Interviewer: Which surface of the target does the binder cover?

Designer: The target is a protein adenylyltransferase, possibly just one domain of it. Our nanobody lies across a helix, a neighboring strand and the loops around them, a surface that mixes charged and hydrophobic side chains. The structures, and every verdict on whether binding rises, falls or holds, come from computation rather than measurement.

Interviewer: The target sequence is: MVKKELISRIVPYLERRGVKKISVFGAYARGEENPDSDMDILVEFSGRKSLLDLVKIERELSEFLGINVELLTEKAISPYLIDRIKKEAQLISV

The starting binder is: QVQLVESGGGSVQAGGSLRLSCAASGNILSFKAMGWFRQGPGKEREGVASIKPRFLMIYYTDSVKGRFTISQDNAKNTIYLQMNSLKPEDTAMYFCAGRLVNRDPDGRIVFTLYWGRGTQVTVSS

Predicted structure:
Amino acid sequence: MVKKELISRIVPYLERRGVKKISVFGAYARGEENPDSDMDILVEFSGRKSLLDLVKIERELSEFLGINVELLTEKAISPYLIDRIKKEAQLISV
Amino acid sequence: QVQLVESGGGSVQAGGSLRLSCAASGNILSFKAMGWFRQGPGKEREGVASIKPRFLMIYYTDSVKGRFTISQDNAKNTIYLQMNSLKPEDTAMYFCAGRLVNRDPDGRIVFTLYWGRGTQVTVSS
Repeated sequence: MVKKELISRIVPYLERRGVKKISVFGAYARGEENPDSDMDILVEFSGRKSLLDLVKIERELSEFLGINVELLTEKAISPYLIDRIKKEAQLISV
Repeated sequence: QVQLVESGGGSVQAGGSLRLSCAASGNILSFKAMGWFRQGPGKEREGVASIKPRFLMIYYTDSVKGRFTISQDNAKNTIYLQMNSLKPEDTAMYFCAGRLVNRDPDGRIVFTLYWGRGTQVTVSS
């Protein structure tokens, strides 16, 4: 389970940038993270984003949190992987 | 340290195909992202295709969707760009790029982008 302190930082940042749905998966969702763990975030944008937009958001959020963020979108991931990711994902957006 | 070596460029008639390779000196699963950029005559460098190797997350710029395919071979530490239905406007120097994340001595996240030297693709009408 992602800690409330992290949720309160992630959600406002991403919502201001046009994200309508935010889920965390991987080590942070399982509570198995260490200081070098990536934070894996699955997002759904309200509108279309360029590759450069995604890279900028990912970089800025990583710098803000001090954690390497992997920002993923459902449309860009293989259908076979997305089902496994969704099974462990923690929805953190309201 | 990190080296990216492109190959597979050349000249081809419009409608033809080419396959570019980018061999990395290390494990491609260590890259946050890898991809292909291109720069045509008198134009700015643009992104063509990218992949997050650990997630198989793939992005294409609109002008190449349906014609180009990025892929990876983890055993060979190589990514590929299969370019089909080539057009004269695809003529460019094609660069492989790889993005790594590290921490500096103060513990801050640092992103480093590595480039290959490029391989020329020329499509004649």

Numbering runs sequentially along each chain, with no antibody scheme. The first round combines S50R, R99P and V101F. Binder Ser50 rests on target Leu51, Arg99 pairs with target Glu58, and Val101 touches target Asn68. What is the expected outcome?

Designer: Binding is likely impaired, so the starting design stays. Arg50 reaches target Val55 and Glu58, and Phe101 adds target Ser62, but Pro99 has no lasting contact. Binder Lys32 also loses target Glu58 and Asn68, which may outweigh the gains.

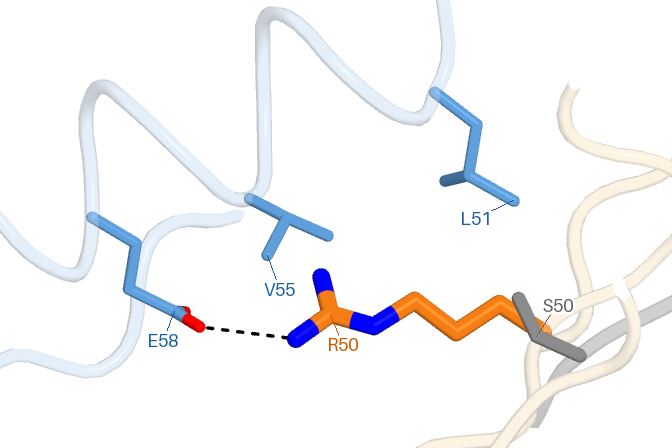
S50R beside target Leu51, Val55 and Glu58, with the old side chain gray, the new one orange and target residues blue. Here and below, any dashes link polar atoms that lie close in one sampled model; the description keeps to bonds found in a majority of the models.

Interviewer: Next, K32I with Y59R. Lys32, in CDR1, forms salt bridges with target Glu58 and Glu70 and hydrogen bonds with Asn68 and the Val69 backbone. Tyr59 lies against target Leu51. Keep or toss?

Designer: Toss; predicted binding worsens. Arg59 gains contacts around target Lys49, Leu54 and Ala76, but Ile32 merely leans on target Glu70. Isoleucine cannot replace lysine's polar bonds, a plausible cost, though the swaps aren't separated.

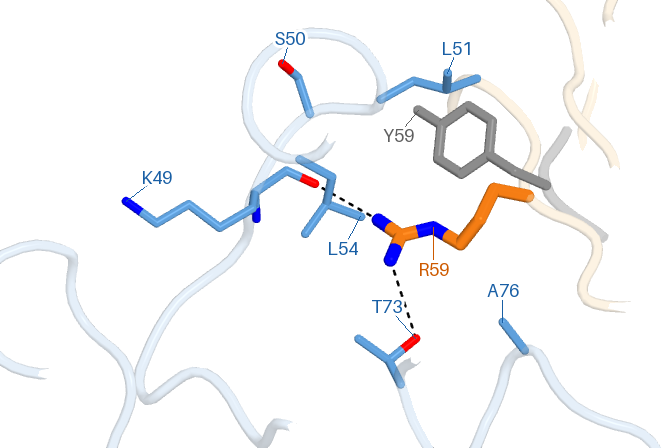
Y59R near target Lys49, Leu51, Leu54 and Ala76.

Interviewer: Leu56, in CDR2, grazes target Ala76, Ile77 and Ser78. Is L56G a weaker or stronger partner?

Designer: Apparently neither, in the model, so we retain leucine. Glycine still brushes target Ala76 and Ser78. There seems to be little packing to lose here.

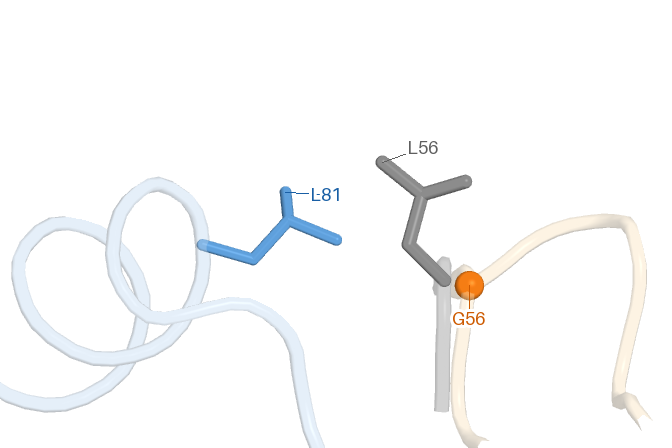
L56G with target Leu81.

Interviewer: Ile109, in CDR3, sits against target Gly66, Ile67 and Asn68. What would you expect from I109S?

Designer: Expect much weaker binding. The model no longer places the binder reliably, so there are no new contacts to describe. A small polar serine probably cannot cover this loop as isoleucine does.

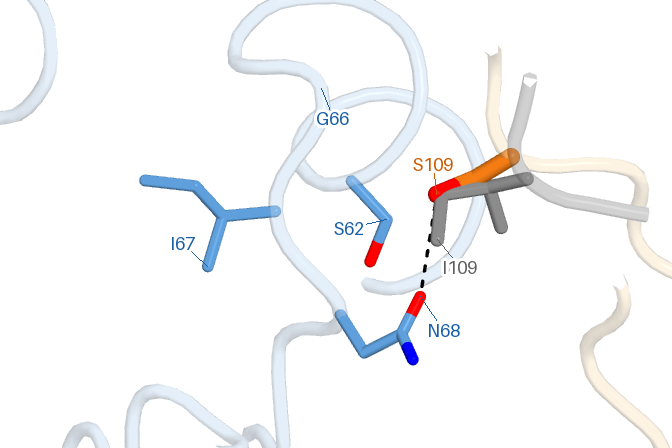
I109S near target Gly66, Ile67 and Asn68.

Interviewer: Phe55, in CDR2, covers target Phe25, Asp40, Glu70 and Leu72. How does F55K change affinity?

Designer: Predicted affinity barely moves, and phenylalanine stays. Lysine forms salt bridges with target Asp38 and Asp40, while binder Arg54 loses its bridge to Asp38. Charge pairing seems to compensate for the lost aromatic packing.

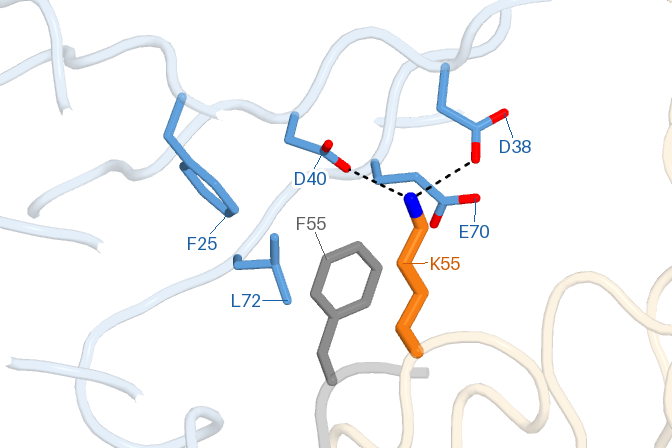
F55K among target Phe25, Asp38, Asp40, Glu70 and Leu72.

Interviewer: Now K32R, I58V and R99S. Lys32 and Arg99 both pair with target Glu58, and Ile58 makes a backbone hydrogen bond with target Ala76. How does this compare with the best design so far?

Designer: Binding is likely impaired. Arg32 preserves lysine's contacts and adds target Asp38, but Val58 only skims Ala76 and Ser99 has no stable partner. The lost backbone bond and the unreplaced bridge to Glu58 are both suspects.

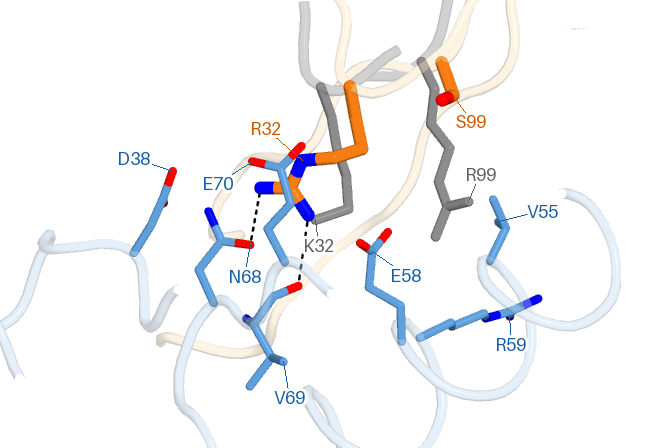
K32R and R99S near target Asp38, Glu58, Asn68 and Glu70.

Interviewer: L56I changes the leucine that lightly touches target Ala76 through Ser78. Keep or toss?

Designer: Either; predicted binding is about the same, so leucine remains. Ile56 packs against target Ser78 and bonds to its backbone, and binder Arg54 gains a bridge to target Asp40. Extra contacts evidently need not bring an advantage.

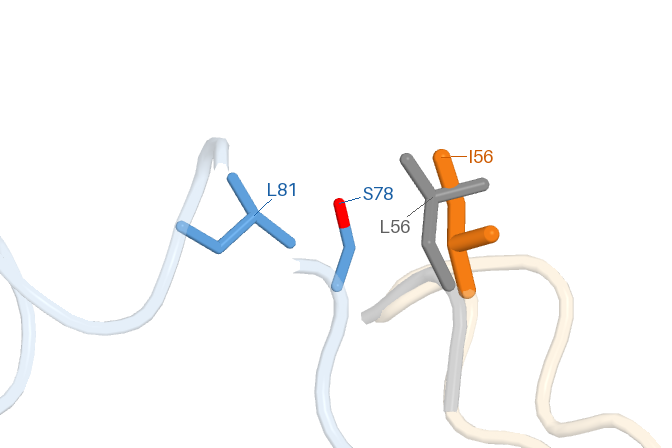
L56I beside target Ser78 and Leu81.

Interviewer: I109L replaces the isoleucine on target Gly66, Ile67 and Asn68. Weaker or stronger?

Designer: Stronger, by prediction, and it becomes the best design so far. Leucine retains target Ile67 and Asn68 and trades Gly66 for Ser62, which binder Phe111 releases. Given the serine result, this spot seems to favor hydrophobic bulk, with leucine's branching perhaps fitting better.

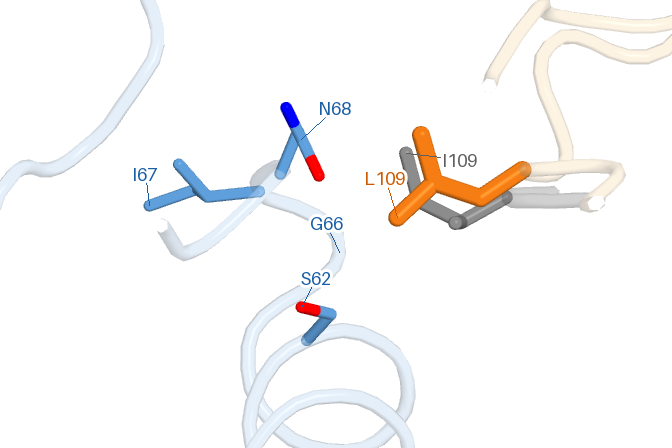
I109L against target Ser62, Gly66, Ile67 and Asn68.

Interviewer: On that design, Val101 in CDR3 touches target Asn68. What would you expect from V101T?

Designer: Expect weaker binding, so valine stays. Threonine still touches Asn68, but binder Lys32 loses target Glu58, and Leu56 loses a contact it now has with target Leu81. Putting a hydroxyl in place of a methyl may unsettle the neighboring polar network.

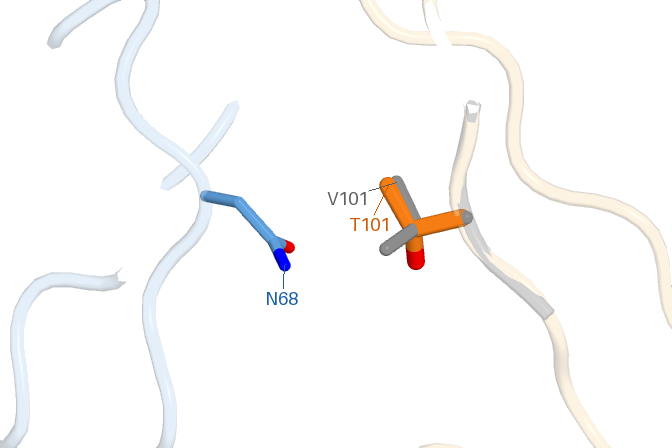
V101T beside target Asn68.

Interviewer: Arg54 pairs with target Asp38, and Phe111 lies on target Arg59. How do R54F and F111M together change affinity?

Designer: They sharply lower predicted affinity. Met111 keeps target Arg59 and adds Ser62, but Phe54 finds no lasting partner. Removing a positive charge from an acidic patch is the likelier cause, though losing the ring at 111 could contribute.

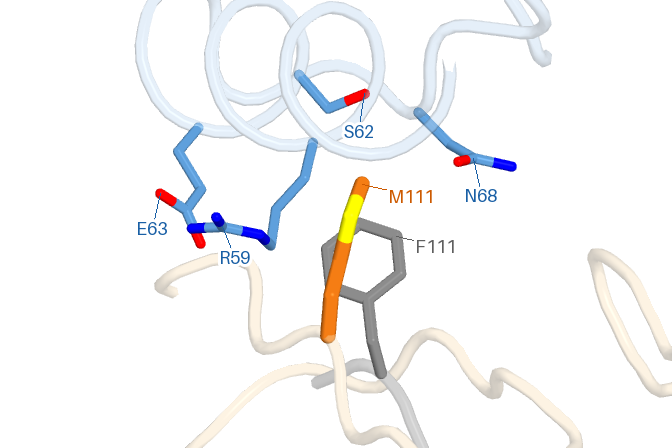
F111M near target Arg59, Ser62 and Glu63.

Interviewer: Next come F55M, M57I and R103K. Phe55 covers the target patch around Phe25, and Met57 contacts target Leu72, Ala76 and Ile77. Arg103 pairs with target Asp36 and bonds to the Gly66 backbone. What is the expected outcome?

Designer: Binding is likely far worse. Met55 retains only target Glu70, Ile57 loses Ile77, and Lys103 holds nothing steadily. Lysine keeps the charge but may lack arginine's reach and hydrogen-bonding geometry. All three shed contacts, so none can be singled out.

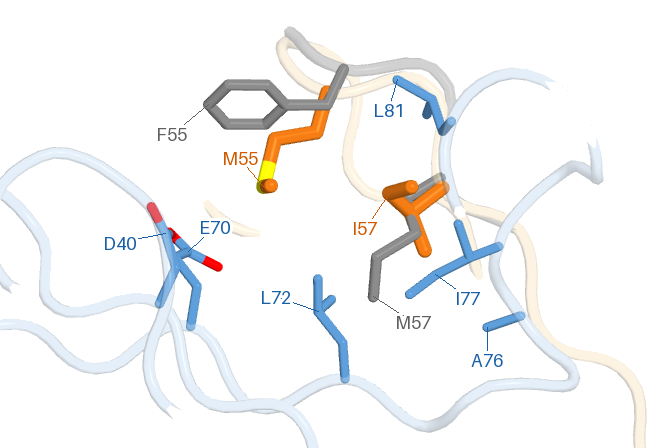
F55M and M57I near target Glu70, Leu72, Ala76 and Ile77, with the old binder laid onto the new pose.

Interviewer: Then F55Y, Y59V and R103G. Phe55 and Arg103 have those same partners, and Tyr59 touches target Leu51. Keep or toss?

Designer: Toss; modelled binding worsens. Tyr55 keeps the ring's packing and hydrogen-bonds to target Asp40, while Val59 touches target Leu51 and Leu54. Gly103 loses both of arginine's partners, which again suggests that arginine matters, without isolating it.

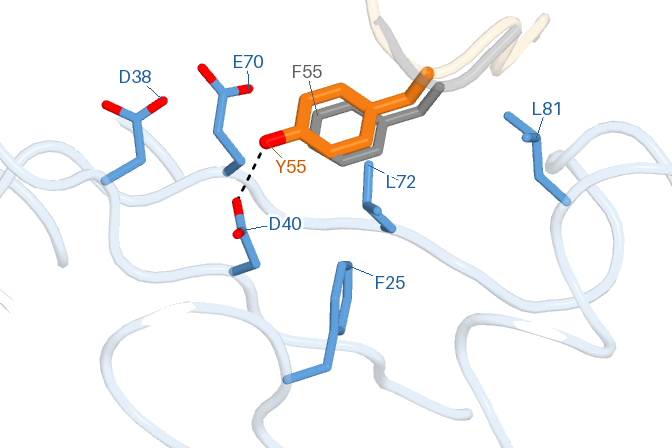
F55Y among target Phe25, Asp40, Glu70 and Leu72.

Interviewer: Lys52, in CDR2, bridges target Glu58 and Glu70 and lies against Leu72. Is K52M a weaker or stronger partner?

Designer: Far weaker, the prediction says, with no dependable placement of the binder. Methionine is similar in length but uncharged, so the positive charge between those glutamates looks essential.

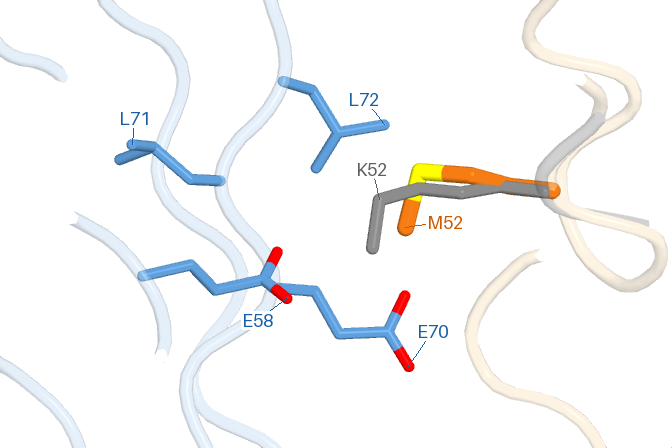
K52M near target Glu58, Glu70 and Leu72.

Interviewer: What would you expect from A33R with R99E? Ala33, in CDR1, has no stable contact, and in the best design so far Arg99 sits near the like charge of target Arg59.

Designer: Expect much stronger binding; both swaps carry forward. Arg33 forms a salt bridge with target Glu58, and Glu99 forms one with target Arg59. Together they appear to match the helix's adjacent opposite charges, turning repulsion into attraction. The earlier proline and serine at 99 offered no such pairing.

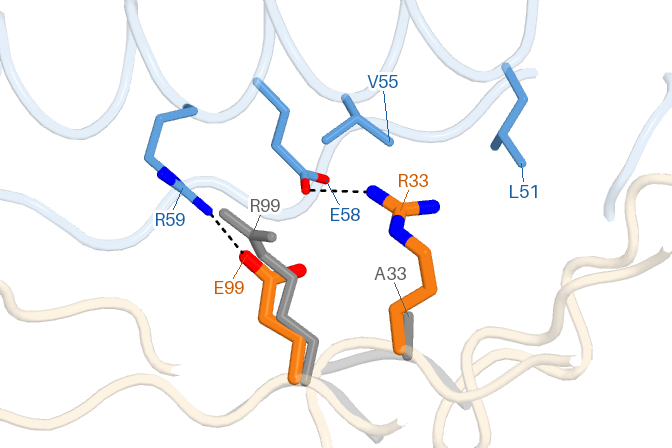
R99E and A33R facing target Val55, Glu58 and Arg59.

Interviewer: Now M57A, I58A and L113D. Met57 touches target Leu72 and Ala76, Ile58 bonds to the Ala76 backbone, and Leu113 in CDR3 has no regular partner. How does affinity change?

Designer: Predicted affinity rises, making this the best design so far. Asp113 adds another bridge to target Arg59. Ala57 touches target Ala76 and Ile77, and Ala58 preserves the backbone bond. Binder Tyr59 gains target Leu54 and the Leu71 backbone, and binder Arg54 pairs with target Glu70. Smaller side chains may let CDR2 settle closer, but the added charge could also explain the gain.

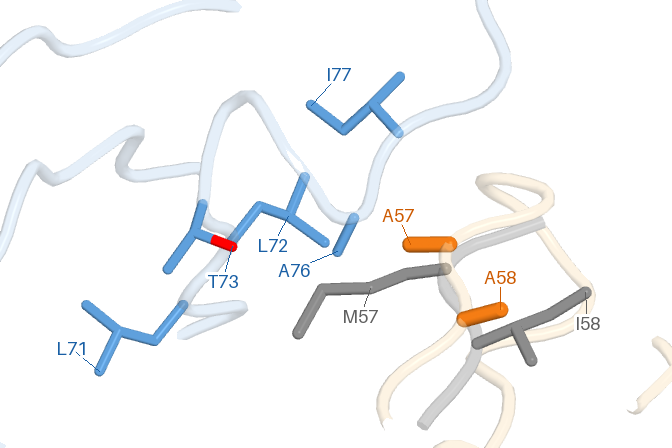
M57A and I58A beside target Leu72, Ala76 and Ile77.

Interviewer: Consider L56R, Y59H and L109R. Leu56 now contacts target Ser78 and Leu81. Tyr59 packs against target Leu51, Leu54 and Ala76 and bonds to the Leu71 and Thr73 backbones. Leu109 covers target Ser62, Ile67 and Asn68. What is the expected outcome?

Designer: Binding is likely impaired. Arg56 makes only glancing contact, His59 loses both backbone bonds, and Arg109 loses target Ser62. Histidine may be too short, and neither arginine finds an acidic partner to offset the lost packing.

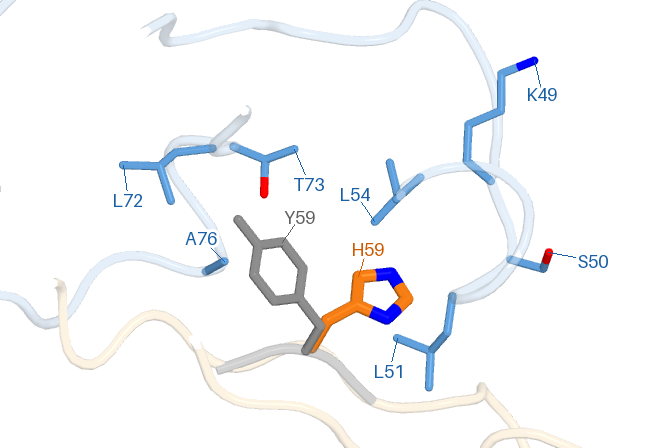
Y59H near target Leu51, Leu54, Thr73 and Ala76.

Interviewer: And K32Y, Y59L and E99W? Lys32 holds target Glu58, Glu70, Asn68 and Val69, Tyr59 has the contacts just described, and Glu99 pairs with target Arg59. Keep or toss?

Designer: Toss; predicted binding falls steeply. Tyr32 only rests on target Glu58, Leu59 on Ala76, and Trp99 on Val55. Bulk apparently cannot replace the lost salt bridges and hydrogen bonds, though each swap's share is unknown.

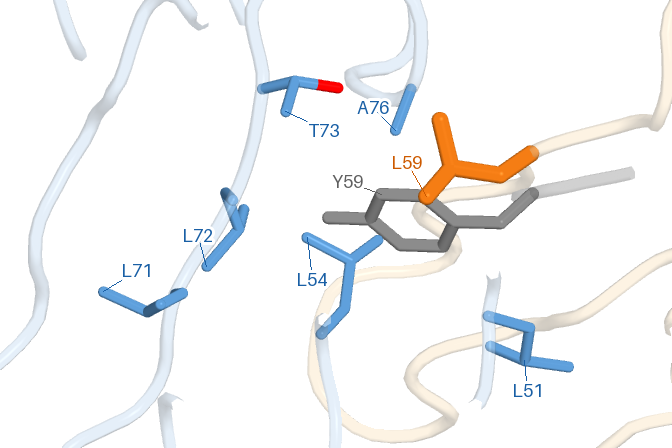
Y59L near target Leu51, Leu54, Leu71 and Ala76.

Interviewer: Which design is best overall?

Designer: The one carrying A33R, M57A, I58A, R99E, I109L and L113D. It is predicted to bind far better than the start, with a confidently modelled interface.

Its sequence is: QVQLVESGGGSVQAGGSLRLSCAASGNILSFKRMGWFRQGPGKEREGVASIKPRFLAAYYTDSVKGRFTISQDNAKNTIYLQMNSLKPEDTAMYFCAGELVNRDPDGRLVFTDYWGRGTQVTVSS

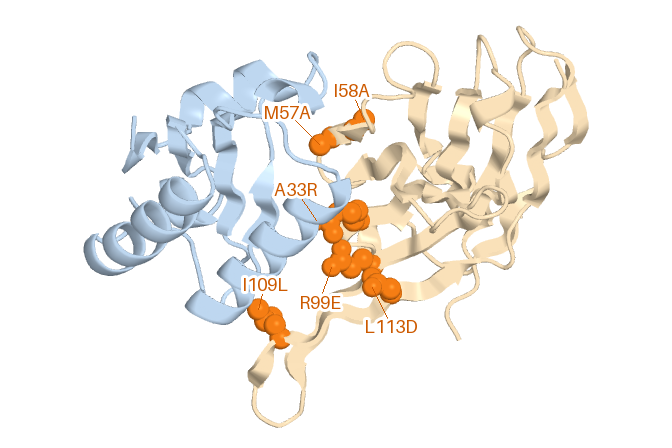
The final complex, target pale blue and binder pale orange, with side chains that differ from the start as orange spheres.

Interviewer: So what does this target want from a binder?

Designer: The predictions favor matched charges. Binder Lys32, Arg33, Lys52 and Arg54 serve the acidic center at target Glu58 and Glu70, while Arg103 reaches target Asp36. Target Arg59 calls for acids, supplied by binder Glu99 and Asp113.

Around those, they favor leucine at binder 109 against target Ser62, Ile67 and Asn68, valine at 101, and tyrosine at 59 for both packing and backbone bonds. Alanines suit 57 and 58, where the backbone bond to target Ala76 survives. Position 55 takes phenylalanine or lysine, and 56 tolerated both single swaps.

They argue most clearly against removing the charge at binder 52 or putting small polar residues at 109 or 101. Less certainly, since those swaps came in groups, avoid uncharged residues at 32 and 54 and replacing Tyr59 or Arg103.